# The two-helix minibinder site on Translation machinery-associated protein 22

## The surface being covered

The binder covers a largely basic patch of its target, Translation machinery-associated protein 22 from Magnoliopsida. Lysines and arginines crowd one side of this patch, while the other side offers small residues, exposed strand backbone and a few polar or acidic side chains. The binder is a 63-residue minibinder that lays two helices across it.

Target sequence: MCVVFAGGASASSKTEEVKRLPGGKLKKKDKQEVIIEKIVRNKRKCVTVVKGLDLFGVKLSDASKKLGKKFATGASVVKGPTEKEQIDVQGDISYDVVDFITATWPDVPESAVYFIEDGRKVAAA

Starting binder sequence: SEKEERIERYERIFDRILDMIFYRAMELNDAGEKERGQMYYDLEVRLSPIFNRFLEEMEAAEQ

Computed backbone of the complex, before any changes:
């Protein structure tokens, strides 16, 4: 009877959850950056691509809706060429997008935001 | 000129086609049909350079 109590109190709390944790993902390898790139479709049509908000804990579906509303245009979460999710926004929103992002998601500092110009990252600030 | 007007007309048609595809992808994604939405997005991405090449060929062929 009394032997049954000796070890049982401490055994129940850790085994299953440790097993389920994705231990190989303790650290992200990706830099926490927001990358903004304008993709020209033709002379009259472009798409502004916003990458990396999810690295700051931002839900991309919420961000997509806020961007579409702010800039009065269509915005959608899509999977880009690298198979990573990104937000595609119709039109050129480069004008105000950095200020909007940093104001809407304070965890995204302006110093982490870049544009792509001529294939190169350029600090937004 | 007639050449410029014709090229601009095709540009407007192509732009409208790409818009239709984009907004269809957006509708499907918003409805939770992400695989179908992605298919339309991928189509838009593939069509855009094809349309641009066609316009370039029209411009080069005007004699």
């Amino acid at each position: 009877m009394c032997v049954v109590f000796a070890g049982g109190a401490s055994a129940s709390s850790k085994t299953e959850e440790v097993k389920r944790l994705p231990g190989g993902k303790l650290k992200k390898k990706d830099k926490q950056e927001v990358i903004i790139e304008k993709i020209v479709r033709n002379k009259r049509k472009c798409v502004t691509v916003v990458k990396g908000l999810d690295l700051f804990g931002v839900k991309l579906s919420d961000a997509s809706k806020k961007l579409g509303k702010k800039f009065a245009t269509g915005a959608s979460v899509v999977k880009g060429p690298t198979e990573k999710e990104q937000i595609d926004v119709q039109g050129d929103i480069s004008y105000d997008v950095v200020d909007f992002i940093t104001a809407t998601w304070p965890d995204v500092p302006e110093s982490a935001v870049y544009f792509i110009e001529d294939g190169r990252k350029v600090a937004a600030a | 000129s007639e050449k410029e007007e014709r090229i601009e007309r095709y540009e407007r048609i192509f732009d409208r086609i790409l818009d239709m595809i984009f907004y269809r992808a957006m509708e499907l994604n918003d409805a939770g049909e992400k695989e179908r939405g992605q298919m339309y997005y991928d189509l838009e991405v593939r069509l855009s350079p094809i349309f641009n090449r066609f316009l370039e060929e029209m411009e080069a062929a005007e004699q």

On the target, Arg41, Asn42 and Lys45 lie in a strand, with Lys43 and Arg44 in a loop. Gly74 sits in a second loop that leads into the strand from Ala75 to Lys79, and Asp88 and Gln90 belong to another strand.

In the starting design, the binder's helix 1 set Asp19 in a salt bridge with target Lys45, and packed Phe22, Tyr23 and Met26 around target Gly74. Binder Asn29 hydrogen-bonded to target Ser76 and to the backbone of Val77. From helix 2, Glu44 formed a salt bridge with target Arg41, Tyr41 met Val78 and Asp88, and Gln38, Ser48 and Asn52 hydrogen-bonded to target backbone.

Everything below, shapes and binding outcomes alike, was estimated by computation from predicted interfaces; nothing has been measured. Each step changed the best design so far, called the reference.

## Phe22 and Glu44, at the middle of the two helices

Binding was evaluated for tryptophan in place of Phe22, which was predicted to hurt binding badly, so the reference was kept. Phe22 sits on helix 1 of the binder, where it packed against target Gly74, Asp88 and Gln90. The model could not place Trp22 with any certainty, so its new contacts cannot be read. Tryptophan is also aromatic but bulkier, and the likeliest reading is that this spot had no room for the extra size.

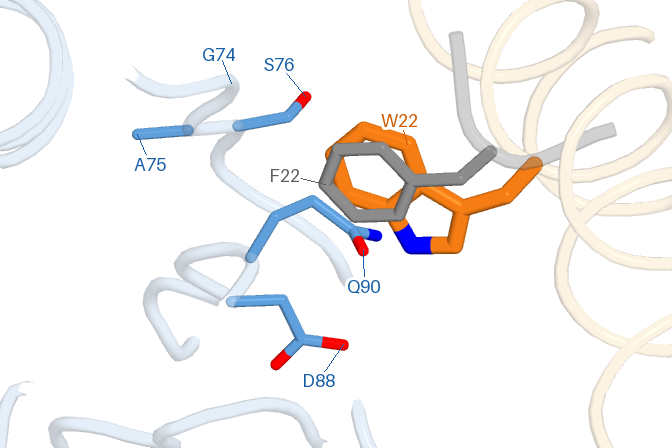
Tryptophan (orange) in place of the binder's Phe22 (gray), with target residues Gly74, Ala75, Ser76, Asp88 and Gln90 in blue. Here and below, any dashes link polar atoms that lie close in one sampled model; a bond that most other predictions lack is treated as absent in the text.

With tryptophan in place of Glu44, the target was predicted to be engaged worse than by the reference, which stayed as it was. Glu44, on helix 2 of the binder, had formed a salt bridge with target Arg41. Trp44 had no reliably modelled position, but its side chain carries no charge and so could not replace that salt bridge, which probably accounts for at least part of the loss.

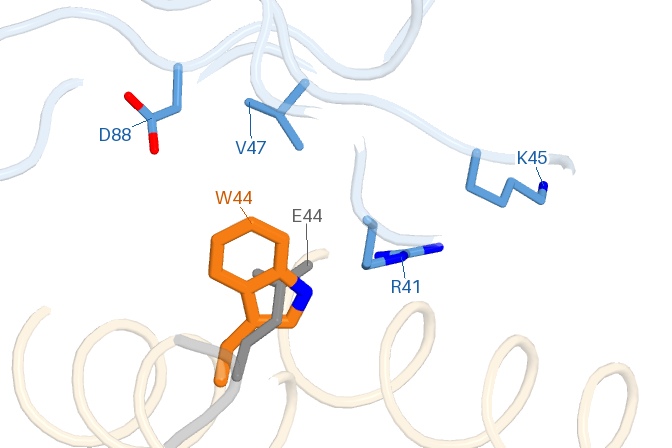
Tryptophan in place of the binder's Glu44, shown with target residues Arg41, Lys45, Val47 and Asp88.

## The start of helix 1, and Leu55 on helix 2

Introduced into the reference, aspartate in place of Glu8 produced no net change in predicted binding, and it was not carried forward. Glu8 lies near the start of helix 1 and had no steady contact with the target; Asp8 only grazed target Arg44. Elsewhere, binder Glu11 gained packing on Asn42 and a hydrogen bond to the backbone of Lys43, and Phe22 gained packing on Ala75, while Asp19 lost its hydrogen bond to Gln90. The mutation kept the negative charge and shortened the side chain, and these small gains and losses may simply have balanced.

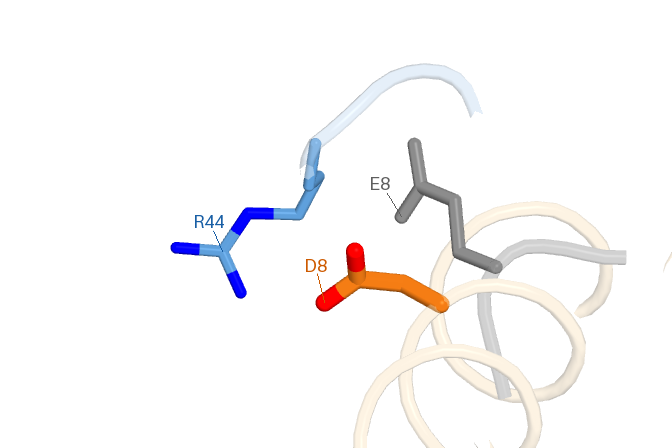
Aspartate in place of the binder's Glu8, shown with target residue Arg44.

Judged against the reference, the hold of the variant with alanine in place of Leu55 was predicted to be firmer, and this design became the new reference. Residue 55 is on helix 2 and had no steady target contact either before or after the mutation. Phe22 gained packing on target Ala75 and Asp19 lost its hydrogen bond to Gln90, but the same two shifts had accompanied the neutral Glu8 mutation. The contacts therefore do not explain the gain.

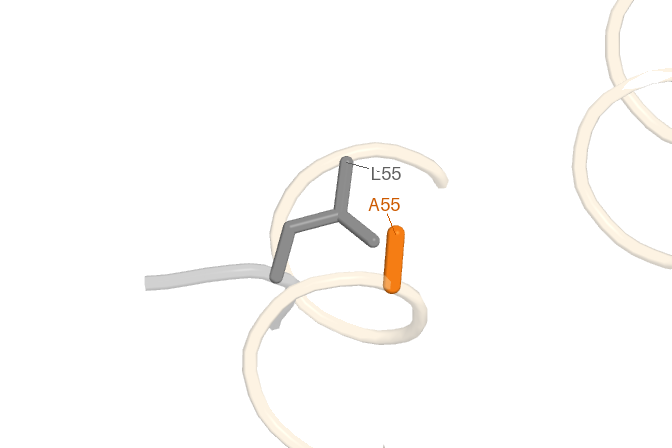
Alanine in place of the binder's Leu55, with no target residue close enough to be drawn.

Binding was evaluated for glycine in place of Asp15, which was predicted to help binding, and the mutation was carried forward. In the reference, Asp15 on helix 1 had a hydrogen bond to target Asn42, a salt bridge with Arg44 and packing on Lys45. Gly15 did little more than brush Asn42 and Lys45. In exchange, the backbone of binder Glu11 hydrogen-bonded to Asn42, its side chain packed on Lys43, and Leu18 packed on Lys45. The result is surprising, since a salt bridge was lost and glycine usually loosens a helix. Perhaps removing the side chain let its neighbors settle closer to the target.

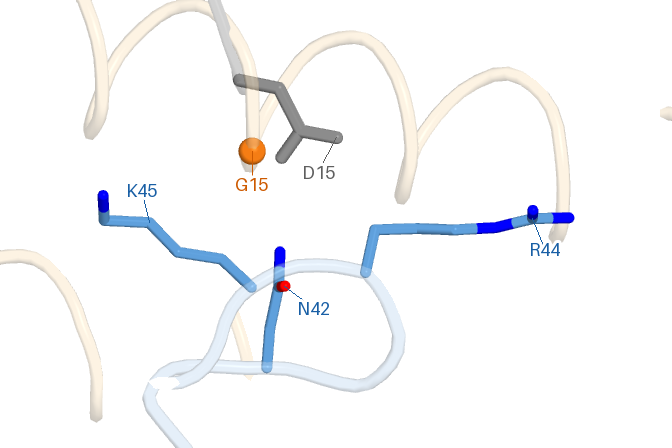
Glycine in place of the binder's Asp15, shown with target residues Asn42, Arg44 and Lys45.

With asparagine in place of Glu11, the target was predicted to be engaged better than by the reference, and the variant took over that role. Glu11, one helical turn before position 15, had combined its backbone hydrogen bond to target Asn42 with packing on Lys43 and a salt bridge to the same lysine. Asn11 kept the backbone hydrogen bond and the packing but, being uncharged, gave up the salt bridge. Binder Glu8 now formed a salt bridge with target Arg44, which may have more than made up for it.

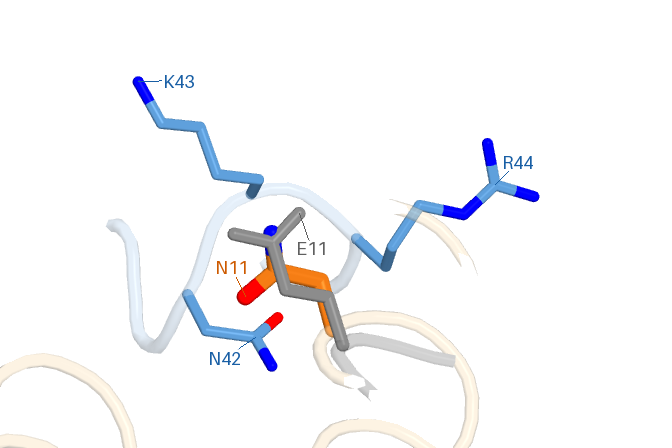
Asparagine in place of the binder's Glu11, shown with target residues Asn42, Lys43 and Arg44.

## Charged and aromatic positions in combination

Introduced together into the reference, glutamate in place of Asp19 and tyrosine in place of Phe22 produced a large predicted loss in binding, and neither was kept. Both residues are on helix 1. Asp19 had packed on target Lys45 and formed a salt bridge with it, while Phe22 had packed on Gly74, Ala75, Ser76 and Gln90. Neither replacement could be positioned dependably. Glutamate keeps the charge but is longer, and tyrosine keeps the ring but adds a polar hydroxyl; either change could have upset a close fit, and the pair cannot be separated.

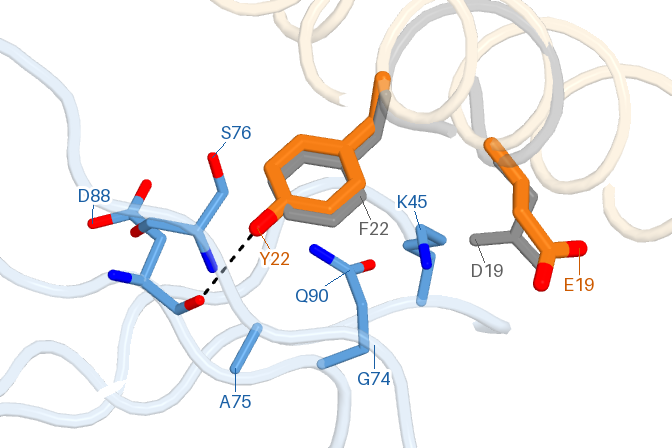
Glutamate in place of the binder's Asp19 and tyrosine in place of its Phe22, shown with target residues Lys45, Gly74, Ala75, Ser76, Asp88 and Gln90.

Judged against the reference, the hold of the variant with valine in place of both Glu8 and Glu44 was predicted to be far looser, and the reference did not change. Glu8 had packed on target Arg44 and formed a salt bridge with it; Glu44 had by now formed salt bridges with both Arg41 and Lys45. The valines had no trustworthy placement, but an uncharged side chain cannot form a salt bridge, so the loss of charge pairing at one or both positions is a reasonable explanation. This step does not show which mattered more.

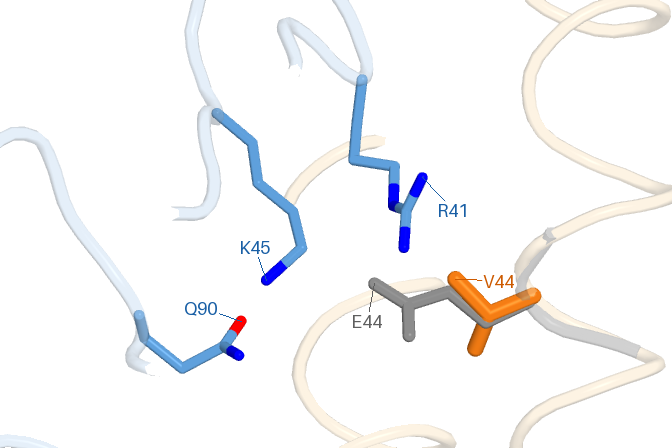
Valine in place of the binder's Glu44, laid onto the earlier design's pose, with target residues Arg41, Lys45 and Gln90.

Binding was evaluated for aspartate in place of Glu8 together with phenylalanine in place of Tyr40, which was predicted to help binding, and both mutations were carried forward. Asp8 kept the salt bridge with target Arg44 but not the packing, and binder Arg12 now packed on that same arginine. Residue 40, on helix 2, had no steady target contact with either side chain. Aspartate at position 8 had been neutral in the starting design, but the reference had changed since then, so the gain cannot be assigned to either mutation, and the contacts do not settle it.

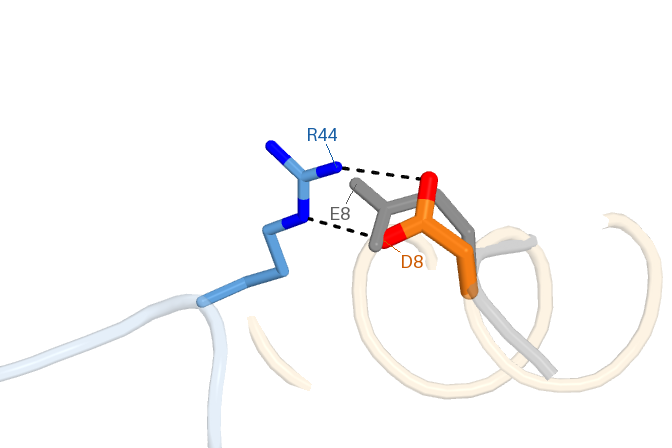
Aspartate in place of the binder's Glu8, shown with target residue Arg44.

## Ala25 and Glu44, facing the strands

With methionine in place of Ala25, the target was predicted to be engaged far worse than by the reference, which was retained. Ala25, on helix 1, had no steady target contact. Met25 packed on target Val78, and Asp19 gained a hydrogen bond to Gln90. Against that, Phe22 lost its packing on Ser76, and binder Tyr41 lost both its packing on Asp88 and its hydrogen bond to it. The larger side chain probably pushed established contacts out of place.

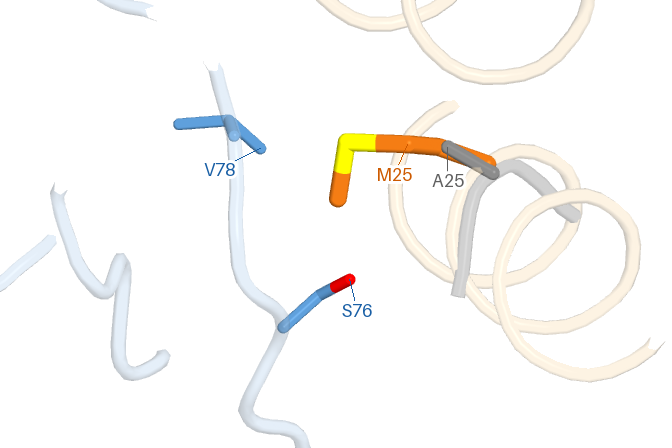
Methionine in place of the binder's Ala25, shown with target residues Ser76 and Val78.

Introduced into the reference, methionine in place of Ala25 combined with histidine in place of Glu44 produced a large predicted loss in binding, and the pair was dropped. Met25 packed on target Ser76 and Val78, and Asp19 again gained its hydrogen bond to Gln90. His44 packed on Arg41, but the salt bridges with Arg41 and Lys45 were gone. Phe22 and Met26 no longer packed on Ser76, nor Asn52 on Asn42. Since the methionine had already been costly alone, this pair by itself could not show what the histidine contributed.

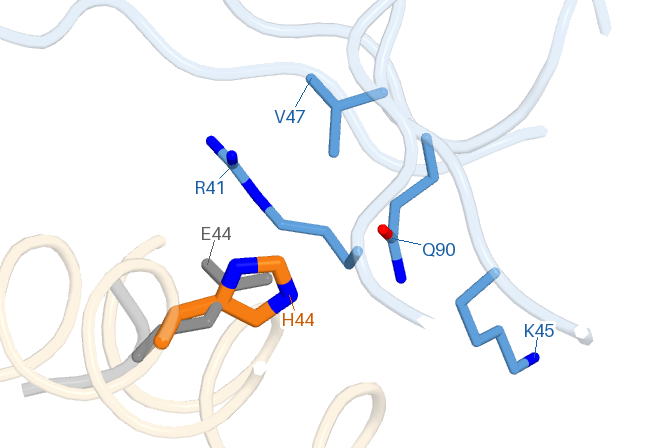
Histidine in place of the binder's Glu44, from the variant that also carried Met25, shown with target residues Arg41, Lys45, Val47 and Gln90.

Judged against the reference, the hold of the variant with only histidine in place of Glu44 was predicted to be far looser, so glutamate remained. This isolated the histidine, which was evidently harmful without any help from Met25. Its position was too uncertain for contacts to be read, but histidine lacks a negative charge and would not be expected to pair with Arg41 and Lys45 as glutamate had.

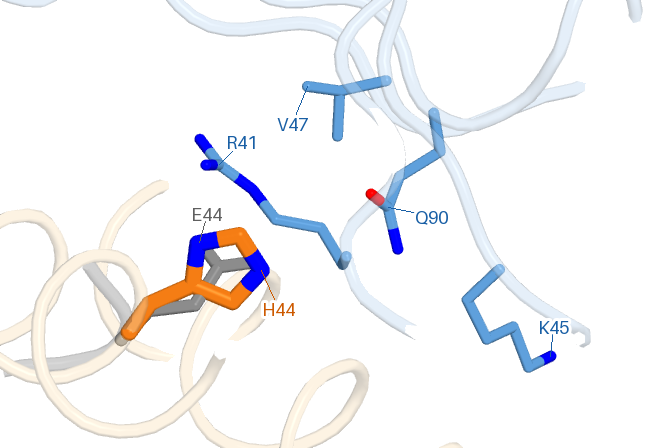
Histidine alone in place of the binder's Glu44, shown with target residues Arg41, Lys45, Val47 and Gln90.

## Phe14, Glu62 and the polar contacts of Asn29 and Glu44

Binding was evaluated for serine in place of Phe14, which was predicted neither to help nor to hurt binding, and the reference was left alone. Phe14, on helix 1, had made only marginal contact with target Asn42. Ser14 formed a hydrogen bond to that asparagine, but the new bond brought no predicted advantage, perhaps because the loss of a large hydrophobic side chain offset it.

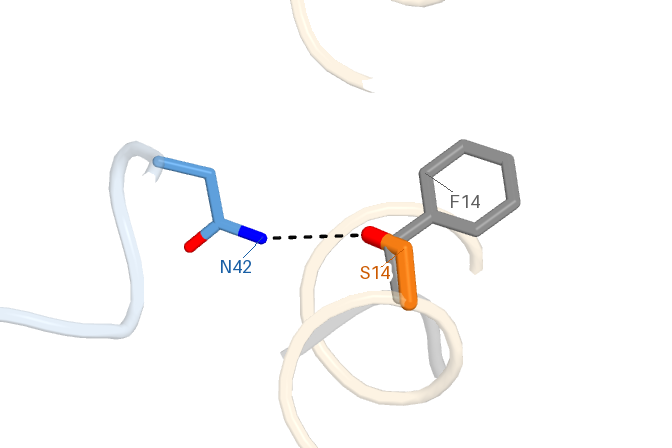
Serine in place of the binder's Phe14, shown with target residue Asn42.

With proline in place of Glu62, the target was predicted to be engaged about as well as by the reference, and the mutation was not adopted. Residue 62 is next to last in the chain, at the far end of helix 2, and touched nothing on the target in either form. That distance from the interface fits the lack of effect.

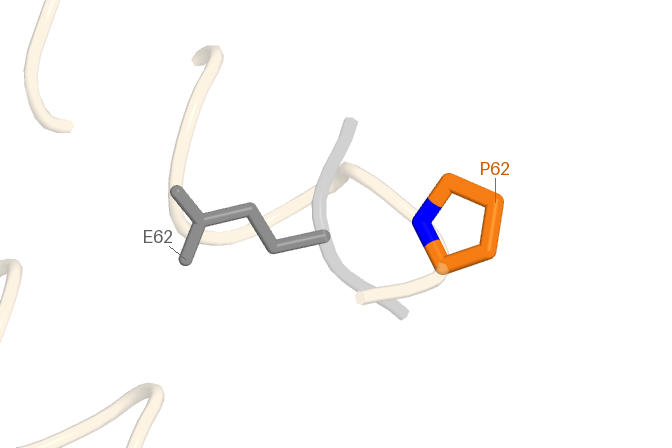
Proline in place of the binder's Glu62, with the old binder laid onto the new pose and no target residue close enough to be drawn.

Introduced together into the reference, serine in place of Phe14 and histidine in place of Glu44 produced a large predicted loss in binding, and neither was kept. No dependable contacts could be read for either new side chain. The serine had been neutral alone and the histidine strongly harmful alone, so the loss most likely came from removing the negative charge at position 44.

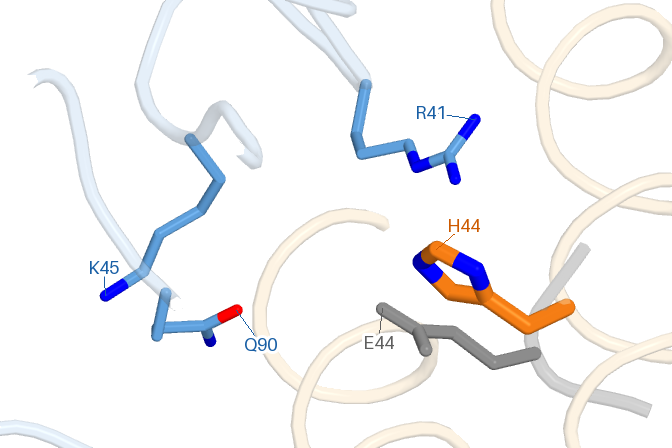
Histidine in place of the binder's Glu44, from the variant that also carried Ser14, shown with target residues Arg41, Lys45 and Gln90.

Judged against the reference, the hold of the variant with aspartate in place of both Asn29 and Glu44 was predicted to be far looser, and the reference stood. Asn29, on helix 1, had hydrogen-bonded to target Ser76 and to the backbone of Val77, while Glu44 had its two salt bridges. Neither aspartate was confidently placed. One mutation added a charge and the other kept the charge on a shorter side chain; either could have been responsible, and they were not tested apart.

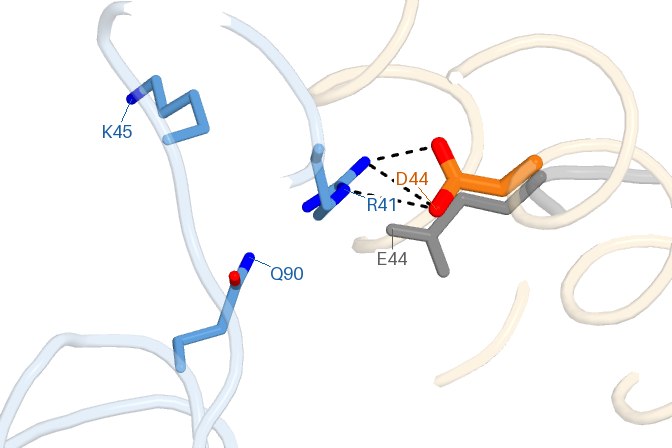
Aspartate in place of the binder's Glu44, shown with target residues Arg41, Lys45 and Gln90.

## The best design

The best design overall was the one carrying Asp8, Asn11, Gly15, Phe40 and Ala55. It was predicted to bind far better than the starting design, with a confidently modelled interface.

Best binder sequence: SEKEERIDRYNRIFGRILDMIFYRAMELNDAGEKERGQMFYDLEVRLSPIFNRFAEEMEAAEQ

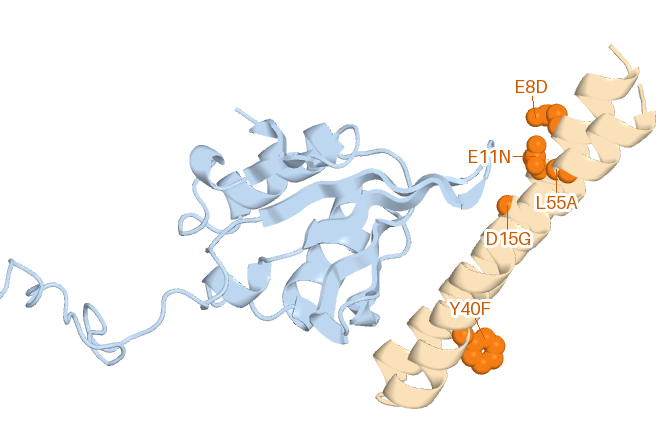
The whole final complex, with the target in pale blue, the binder in pale orange, and the side chains that differ from the start as orange spheres.

## What this target wants from a binder

The predictions favor a binder that answers the target's basic patch with well-placed acids. Position 44 is the clearest case: glutamate there reaches Arg41 and Lys45, and every replacement tried was predicted to be worse, with tryptophan and histidine harmful on their own. Asp19 pairs with Lys45 and looks worth keeping, though it was changed only alongside Phe22. An acid at position 8 can pair with Arg44, but more acid is not always better, since positions 11 and 15 were both predicted to improve when they lost their charge.

Around Gly74, Ala75 and Ser76, the predictions favor phenylalanine at position 22. Tryptophan there was costly alone, and tyrosine failed in company with a second mutation. Position 25 should stay small, because methionine found a new contact at the expense of better ones. Asn29 suits Ser76 and the backbone of Val77, with the caveat that aspartate was tried there only together with a change at position 44.

Tyr23, Met26, Gln38, Tyr41, Ser48 and Asn52 complete the modelled interface but were never mutated, so their importance is inferred from contacts alone. Away from the interface, alanine at position 55 was favored for reasons the contacts do not show, and positions 14 and 62 tolerated change. The main things to avoid are losing the negative charge at position 44, adding bulk at positions 22 or 25, and judging a mutation by one new contact without checking what its neighbors lost.